# Side-chain substitutions in a nanobody against a Roadblock/LC7 protein

The surface covered by this nanobody was a stretch of beta strands and their neighbouring loops, where hydrophobic side chains lay among polar and charged ones. It belonged to a Roadblock/LC7 domain-containing protein from Trinickia violacea.

Target sequence: MANVDNQSEPLLTLAEYLELSLDEGGLVILARTSEQSFTVYIGDMMDSLGDMRTRGNIAAATALAILEQTSPGWNQIVVGGQTYRFMRTYAQLEEIPATVFTPI

Starting nanobody: QVQLQESGGGLVQAGGSLRLSCAASGRLSDNSGMGWFRQAPGKEREFVAAINYKGNITYDADSVKGRFAISRDNAKNTVYLQMNSLKPEDTAVYYCAADERFTGLSLLGGYDYWGQGTQVTVSS

This is the structural model for those sequences.
């Protein structure tokens, strides 16, 4: 019996936000905002989280799977036949830990 | 027009600590950022850490997360890198960098000004 692999959706979710950041000229930022969810921001200037655009919330399990399926530093992934290249770094945004995906 | 001078490098045992300093001469805008990069022999220069002008937003390479902390003192126009739990793989020349506008390209090494570098050597 085939098992549905919910892990494939984390990279699709990331790819969609990477596309949005490429269109807007910013970074994709994941910050845990509750035990159950991460908030996705897209921004280019980092004076505070209030200066960035909130683009959505994703389940913590989805965000953690994105982190498990990507590497620190340089990444290349293929999602839906498209190749995405980005750099993954860690950030501290006014005491809020975050992961940053910088598209190339 | 901005000159950067690093200090605080040296030889340290694995598990030890060092604090690097980088003093900037000249004025940086309120939208500026400062950062640290490192380069080991035969390797490409890599991002270590960056901080915005206010000092309330920092970025770190995952390899130094939890061990290194970047901070700044605007009264002294100086950025610091506190390096704890040092490992032999942290051995490199560490470069200070600054830009006029802190953007996503700064994380990829798009800085306007660079220091001369300071050697950090971590013995096993």
């Amino acid at each position: 019996m085939a098992n549905v692999d919910n892990q494939s959706e984390p990279l699709l979710t990331l790819a969609e936000y990477l596309e949005l950041s490429l269109d807007e000229g910013g970074l994709v930022i994941l910050a845990r905002t509750s035990e159950q969810s991460f908030t996705v921001y897209i921004g280019d200037m980092m004076d505070s989280l209030g200066d960035m655009r909130t683009r959505g919330n994703i389940a913590a399990a989805t965000a953690l799977a994105i982190l498990e399926q990507t590497s620190p530093g340089w990444n290349q992934i293929v999602v839906g036949g498209q190749t995405y290249r980005f750099m993954r770094t860690y950030a501290q945004l006014e005491e809020i830990p975050a992961t940053v995906f910088t598209p190339i | 027009q901005v000159q950067l001078q690093e200090s605080g490098g040296g030889l340290v045992q694995a598990g030890g600590s060092l604090r690097l300093s980088c003093a900037a001469s000249g004025r940086l805008s309120d939208n500026s950022g400062m950062g640290w990069f490192r380069q080991a022999p035969g390797k490409e220069r890599e991002f270590v850490a960056a901080i915005n002008y206010k000092g309330n937003i920092t970025y770190d390479a995952d390899s130094v997360k939890g061990r290194f902390a970047i901070s700044r003192d605007n009264a002294k126009n100086t950025v610091y890198l506190q390096m704890n739990s040092l490992k032999p793989e942290d051995t490199a020349v560490y470069y200070c960098a600054a830009d006029e506008r802190f953007t996503g390209l700064s994380l990829l090494g798009g800085y306007d000004y660079w220091g001369q570098g300071t050697q950090v050597t971590v013995s096993s």

Every structure and outcome here came from computation, and none from an assay. Residue numbers run sequentially along each chain, without an antibody numbering scheme. Each candidate carried one substitution and was compared with the incumbent, the best design up to that point, beginning with the starting nanobody.

1. We began in CDR2, the binder's second binding loop, with Tyr59 to Pro. The tyrosine had rested against the target's Ala91 and Val100. Following this substitution, the nanobody was predicted to bind far less tightly, and the incumbent stayed. No reliable pose emerged. Proline removed the aromatic ring and may also have distorted the backbone, just where the binder's Thr58 and Asp60 paired with a target strand.

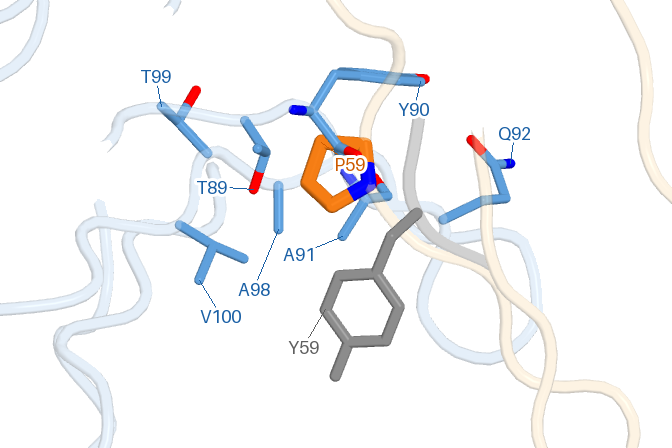
Tyr59 to Pro is laid onto the earlier pose, with the old side chain gray, the new one orange, and target residues including Ala91 and Val100 blue. Only one of the repeated predictions is pictured each time, with dashes for its possible hydrogen bonds; the text goes by what most predictions agree on, which may be fewer bonds.

2. Next came Leu107 to Phe in CDR3, where the leucine had only grazed the target's Met87, Thr89 and Thr102. With phenylalanine in place, computed binding was weaker than for the incumbent. Yet the ring lay against the target's Met45, Thr89 and Thr102, and the binder's Phe102 and Ser106 also reached that methionine. These added contacts did not explain the loss, though the bulkier residue may have strained the loop.

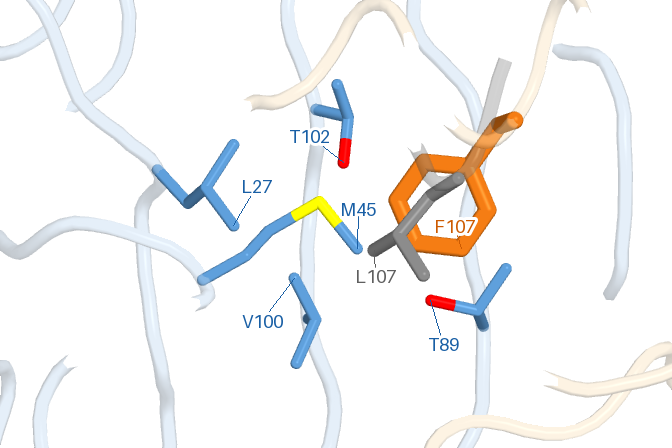
Leu107 to Phe is shown beside target Met45, Thr89 and Thr102.

3. In CDR2, Asn56 to Gly removed a side chain that had touched and hydrogen-bonded to the target's Glu94. Note that this was expected to leave the complex about as stable, so the incumbent remained. The backbone hydrogen bond to Glu94 survived, and the binder's Phe102 and Leu107 picked up the target's Met45. The asparagine side chain seemed dispensable.

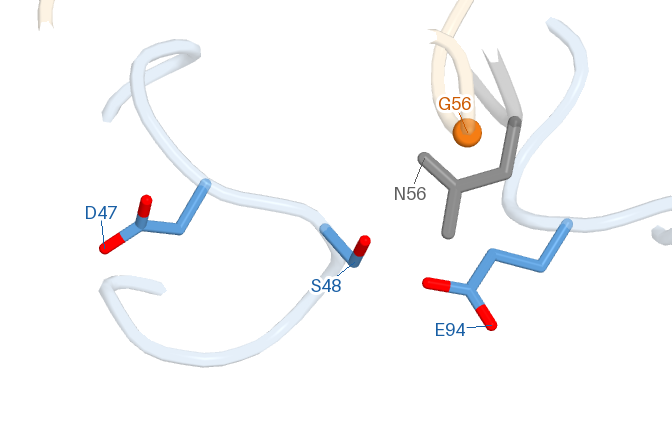
Asn56 to Gly is shown near target Asp47, Ser48 and Glu94.

4. Next door, Ile57 to Glu replaced a residue lying against the target's Asp47 and Leu93. Grafting it onto the incumbent greatly loosened the predicted grip, and the candidate could not be placed with confidence. A negative charge was probably unwelcome between an aspartate and a hydrophobic leucine.

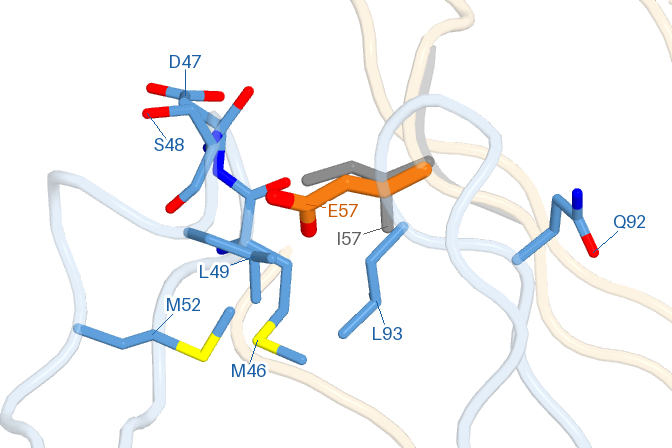
Ile57 to Glu is laid onto the earlier pose near target Asp47 and Leu93.

5. Tyr59 to Lys returned to the binder's ring over target Ala91 and Val100. Following the change, the nanobody was predicted to bind much less tightly than the incumbent. There was no trustworthy pose, but a flexible, charged chain was plausibly a poor cover for that nonpolar patch.

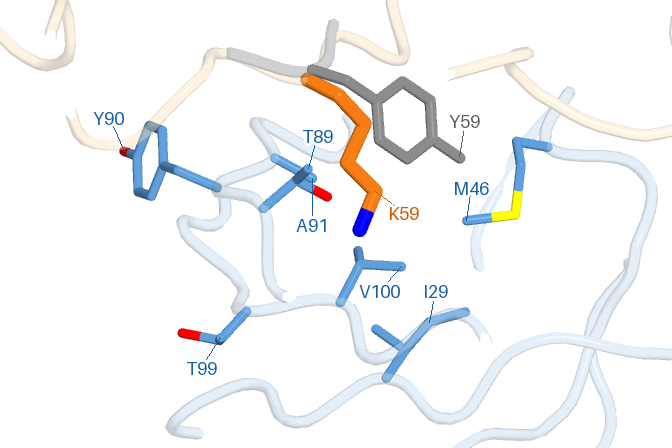
Tyr59 to Lys is overlaid on the earlier pose beside target Thr89, Ala91 and Val100.

6. In CDR3, Leu108 to Ile moved the branch point of a side chain nestled against the target's Trp74 and Met87. With isoleucine in place, modelled binding was about the same, and the incumbent held. Both contacts persisted, the target's Ile104 joined them, and the binder's Phe102 and Leu107 met target Met45. Either hydrophobic shape apparently served.

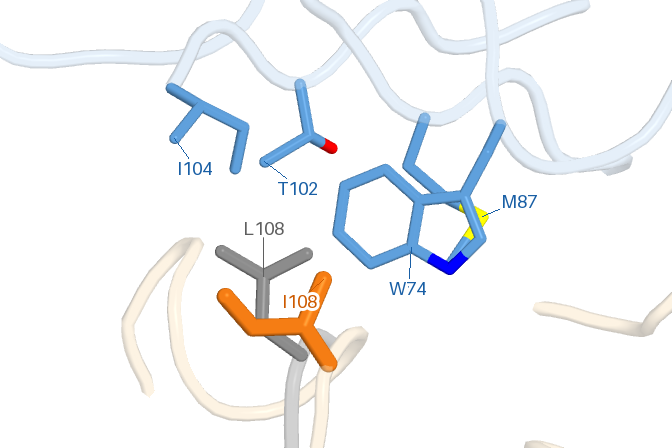
Leu108 to Ile is shown with target Trp74, Met87, Thr102 and Ile104.

7. Thr58 to Tyr altered a CDR2 residue whose backbone had paired with that of the target's Gln92. This was expected to leave the strength of the complex essentially unchanged, and it was not kept. The pose shifted, however. The tyrosine touched the target's Met45, Ala91, Leu93 and Val100 and hydrogen-bonded to the Met45 backbone. The binder's Ile57 took over the pairing with Gln92, while its Asn56 lost the backbone pairing with target Glu94. Gains and losses may have cancelled.

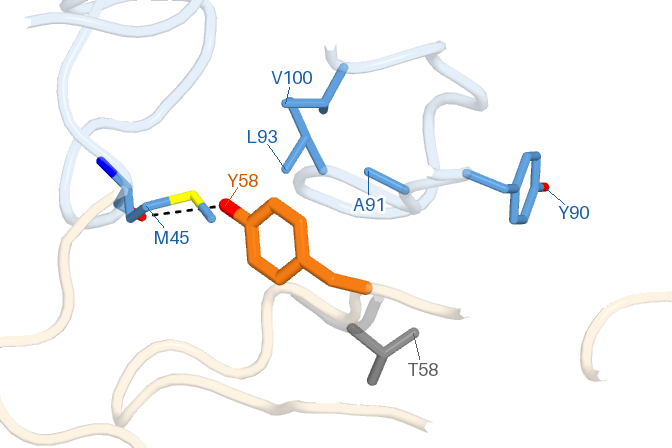
Thr58 to Tyr is shown near target Met45, Ala91, Leu93 and Val100, with the old binder laid onto the new pose.

8. Leu105 to Pro changed a CDR3 residue with no lasting target contact. Grafting proline onto the incumbent loosened its predicted grip and left the pose uncertain. Lost side-chain contacts could not account for this; perhaps proline restricted the shapes available to the loop.

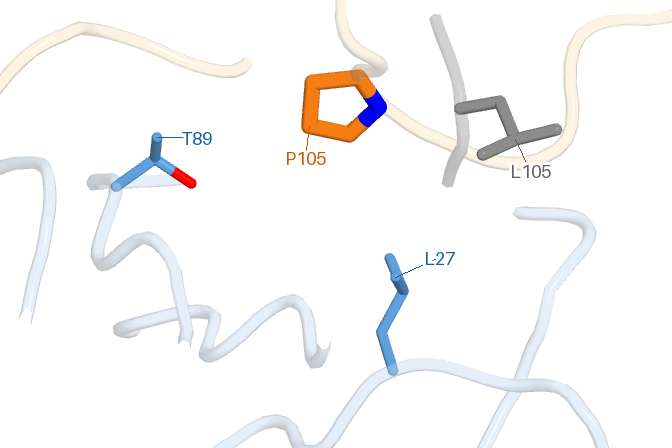
Leu105 to Pro is laid onto the earlier pose near target Leu27 and Thr89.

9. Tyr59 to Arg put a flat, charged group where the binder's ring had met target Ala91 and Val100. Following this substitution, predicted binding fell far below the incumbent's, with no dependable pose. As with lysine, the likely cost was trading an aromatic ring for a charge on a hydrophobic surface.

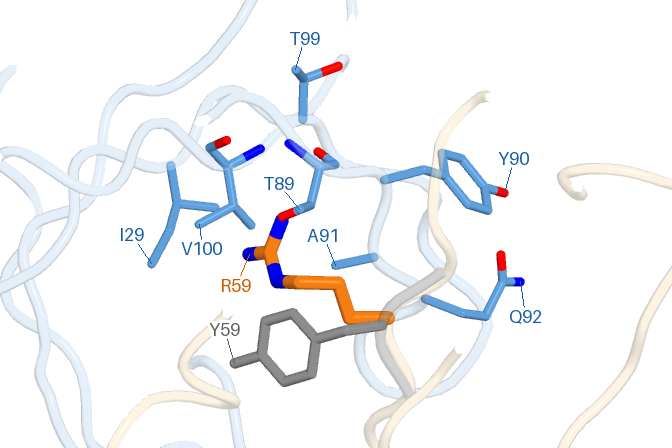
Tyr59 to Arg is overlaid on the earlier pose beside target Tyr90, Ala91 and Val100.

10. Ile57 to Thr made the CDR2 side chain against target Asp47 and Leu93 smaller and more polar. With threonine in place, computed binding roughly matched that of the incumbent, which stayed. The threonine kept only the Leu93 contact, suggesting that isoleucine had gained little from touching Asp47.

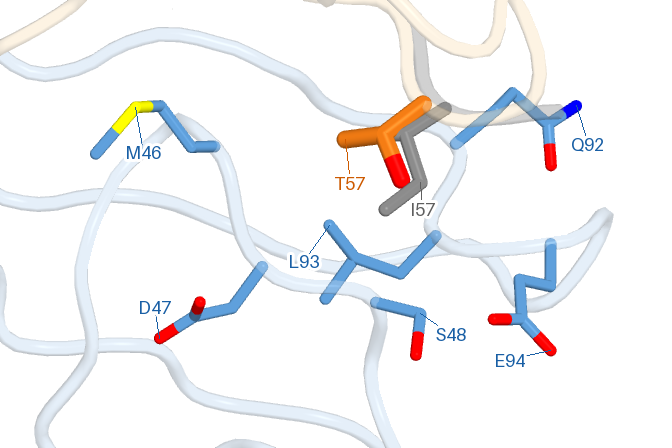
Ile57 to Thr is shown near target Asp47, Ser48 and Leu93.

11. Asn52 to Pro, also in CDR2, replaced a hydrogen-bond partner of the target's Met46 backbone. Note that the complex was expected to be about as strong as before, so the incumbent stood. Proline leaned on Met46 instead, and contacts shuffled elsewhere: the binder's Phe102 and Leu107 gained target Met45, while its Asn56 side chain released target Glu94. New packing may have offset the lost hydrogen bonds.

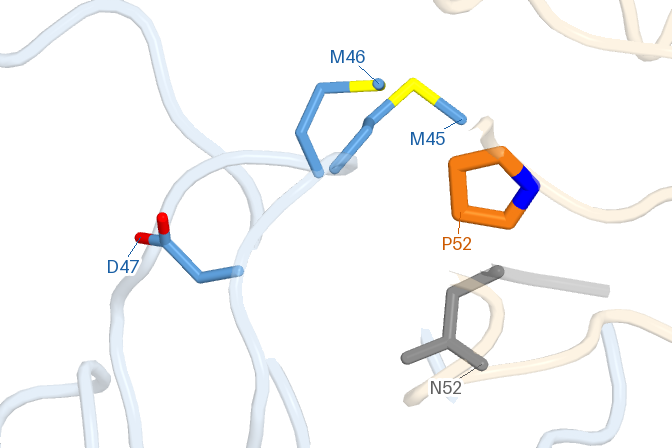
Asn52 to Pro is shown beside target Met45, Met46 and Asp47.

12. In CDR1, Asn31 to Ile changed a residue that had no consistent contact with the target. Grafting it onto the incumbent left the predicted grip much the same, and it was not adopted. Isoleucine found no steady partner either, presumably because the position lay outside the interface.

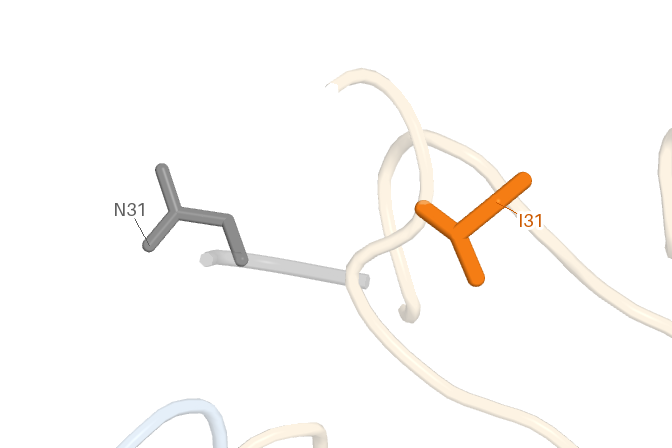
Asn31 to Ile is shown with the old binder laid onto the new pose and no target residue close enough to draw.

13. Ile57 to Met placed a longer, unbranched side chain at the binder's contact with target Asp47 and Leu93. Following this substitution, the nanobody was predicted to bind far more tightly, and it became the incumbent. Methionine spanned the target's Met46, Asp47, Ser48, Leu93 and Glu94. The binder's Asn52 and Tyr59 gained hydrogen bonds to the target backbone at Asp47 and Met46 respectively, although its Asn56 and Asp60 lost some contact. A flexible, uncharged chain probably filled the space between the target's loop and strand as the shorter residues could not.

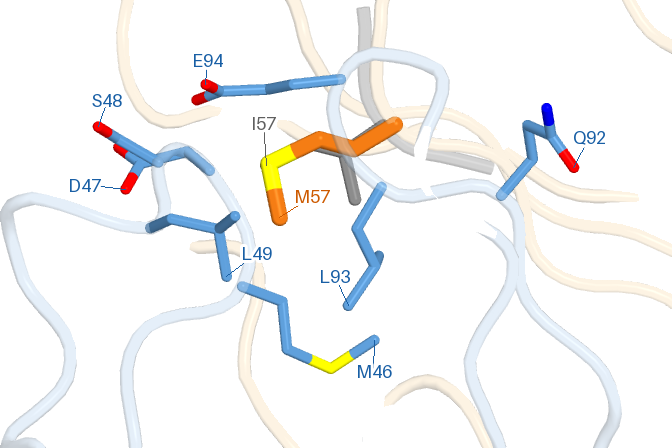
Ile57 to Met is shown among target Met46, Asp47, Ser48, Leu93 and Glu94.

14. On that background, Leu108 to Glu brought a charge to the CDR3 position touching target Trp74, Met87 and Thr102. With glutamate in place, modelled binding was far weaker than for the incumbent. It merely brushed Met87, and CDR2 lost its newly gained hydrogen bonds. Since isoleucine had been tolerated, this patch seemed to need a hydrophobic partner.

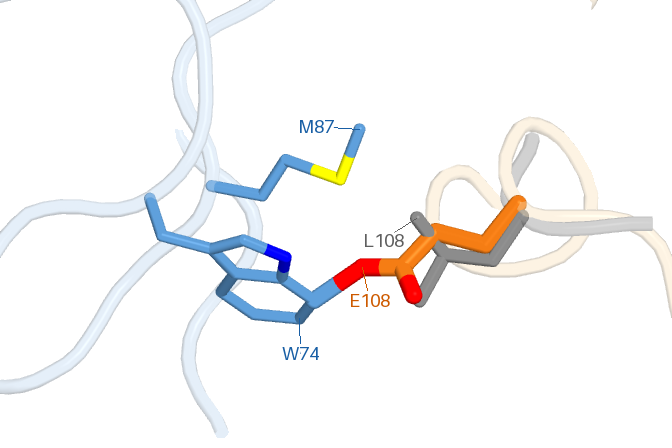
Leu108 to Glu is shown near target Trp74 and Met87, with the old binder laid onto the new pose.

15. Leu107 to Tyr enlarged a CDR3 residue that now rested on the target's Met46. This was expected to weaken the complex greatly, and the incumbent remained. Tyrosine reached the target's Met45, Met87, Thr89 and Thr102, hydrogen-bonding to Thr89, but the binder's Met57 lost target Met46 and Asp47. Taken with the phenylalanine result, this suggested that a ring here made local contacts at a cost to the overall fit.

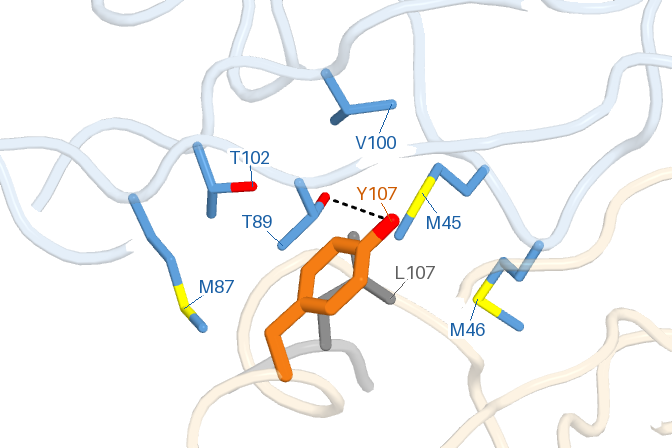
Leu107 to Tyr is shown with target Met45, Met87, Thr89 and Thr102.

16. Gly104 to Leu added a side chain where CDR3 had just skimmed the target's Leu27, Asp44, Met46 and Thr102. Grafting it onto the incumbent loosened the computed grip. Leucine settled against the target's Gly26 and Leu27, while the binder lost the Met57 contact and the Tyr59 hydrogen bond to target Met46. It perhaps took up room while offering nothing to the nearby aspartate.

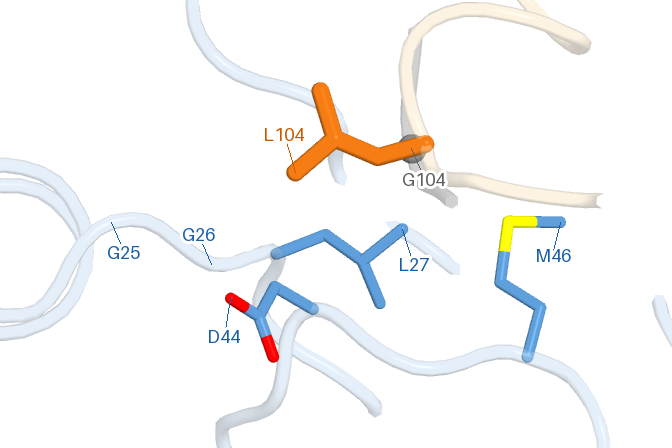
Gly104 to Leu is shown beside target Gly26, Leu27 and Asp44.

17. Gly104 to His put a polar ring at that same binder position, close to target Leu27, Asp44, Met46 and Thr102. Following the change, the nanobody was predicted to bind more tightly, and His104 joined Met57 in the incumbent. Histidine fitted against the target's Gly26, Leu27, Asp44 and Thr102. It hydrogen-bonded to the target's Gly25 backbone, and to Asp44 through both side chain and backbone. Those bonds likely distinguished it from leucine. Meanwhile, the binder's Tyr59 gave up target Met46, hydrogen bond included, for contact with Met45.

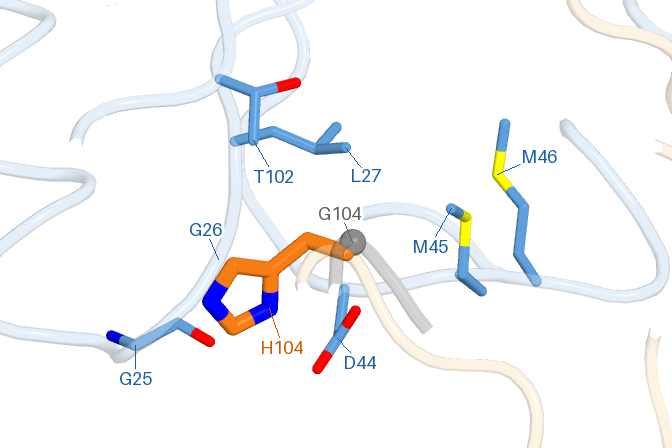
Gly104 to His is shown beside target Gly25, Gly26, Leu27, Asp44 and Thr102.

18. Tyr59 to Phe removed the hydroxyl from the CDR2 ring, by then surrounded by target Met45, Ala91, Leu93 and Val100. With phenylalanine in place, predicted binding was stronger, and this candidate became the incumbent. The ring kept the same neighbours and the binder's Leu108 lost target Ile104, so the contacts did not explain the gain. Possibly a hydroxyl without a target partner had been costly to bury.

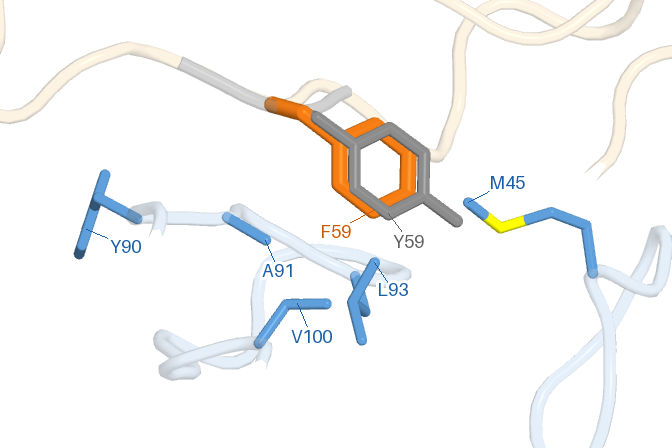
Tyr59 to Phe is shown among target Met45, Ala91, Leu93 and Val100.

19. Phe59 to Ile exchanged the binder's ring against target Met45, Ala91, Leu93 and Val100 for a branched aliphatic chain. Note that this was expected to weaken the complex severely, so phenylalanine stayed. Isoleucine touched only the target's Met45 and Thr89, and the binder's His104, Leu107 and Leu108 each lost some packing. Hydrophobicity alone seemed insufficient without the reach and flat face of a ring.

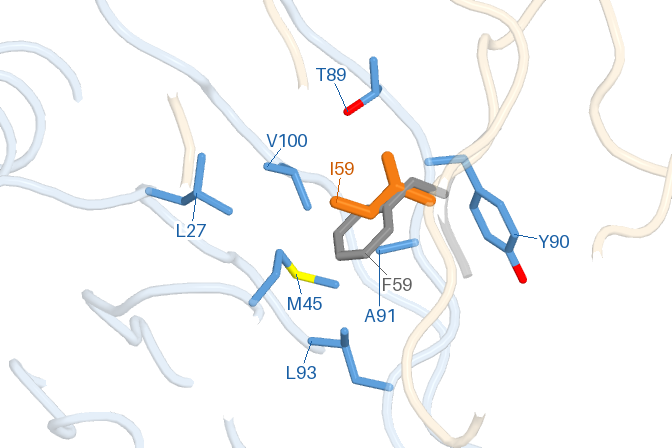
Phe59 to Ile is shown near target Met45, Thr89, Ala91 and Val100.

The best design overall carried Ile57 to Met, Gly104 to His and Tyr59 to Phe. Its interface was modelled with confidence, and it was predicted to bind far more tightly than the starting nanobody.

Final nanobody: QVQLQESGGGLVQAGGSLRLSCAASGRLSDNSGMGWFRQAPGKEREFVAAINYKGNMTFDADSVKGRFAISRDNAKNTVYLQMNSLKPEDTAVYYCAADERFTHLSLLGGYDYWGQGTQVTVSS

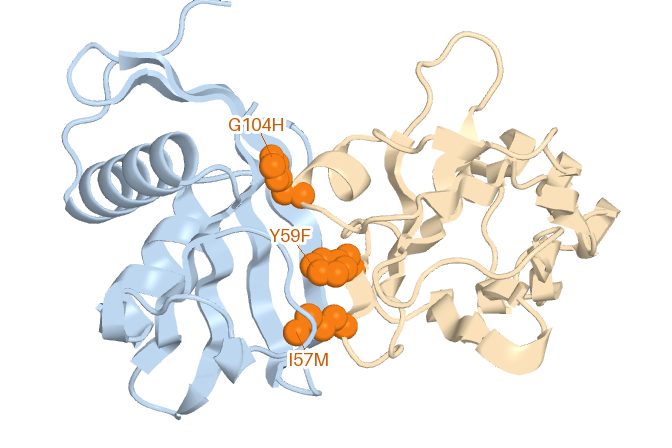
The whole final complex is shown with the target pale blue, the binder pale orange, and the side chains that differ from the start as orange spheres.

So what did this target want from a binder? In the modelled complex, the backbones of binder residues 56, 58 and 60 paired with target Glu94, Gln92 and Tyr90. The framework added Phe47 against target Met87 and Thr89, and a salt bridge from Asp62 to target Arg88, though neither was tested by substitution.

On that foundation, the predictions favored a long, flexible, uncharged side chain at binder position 57 and an aromatic ring at 59, preferably phenylalanine once Met57 and His104 were present. They favored hydrogen-bonding histidine at 104 beside target Asp44, leucine at 107, and leucine or isoleucine at 108 against target Trp74 and Met87. Binder positions 31, 52, 56 and 58 each tolerated the one substitution tried. The predictions argued against glutamate at 57 or 108, any of the non-aromatic residues tried at 59, leucine at 104, proline at 105, and aromatic rings at 107, even though those rings touched more of the target.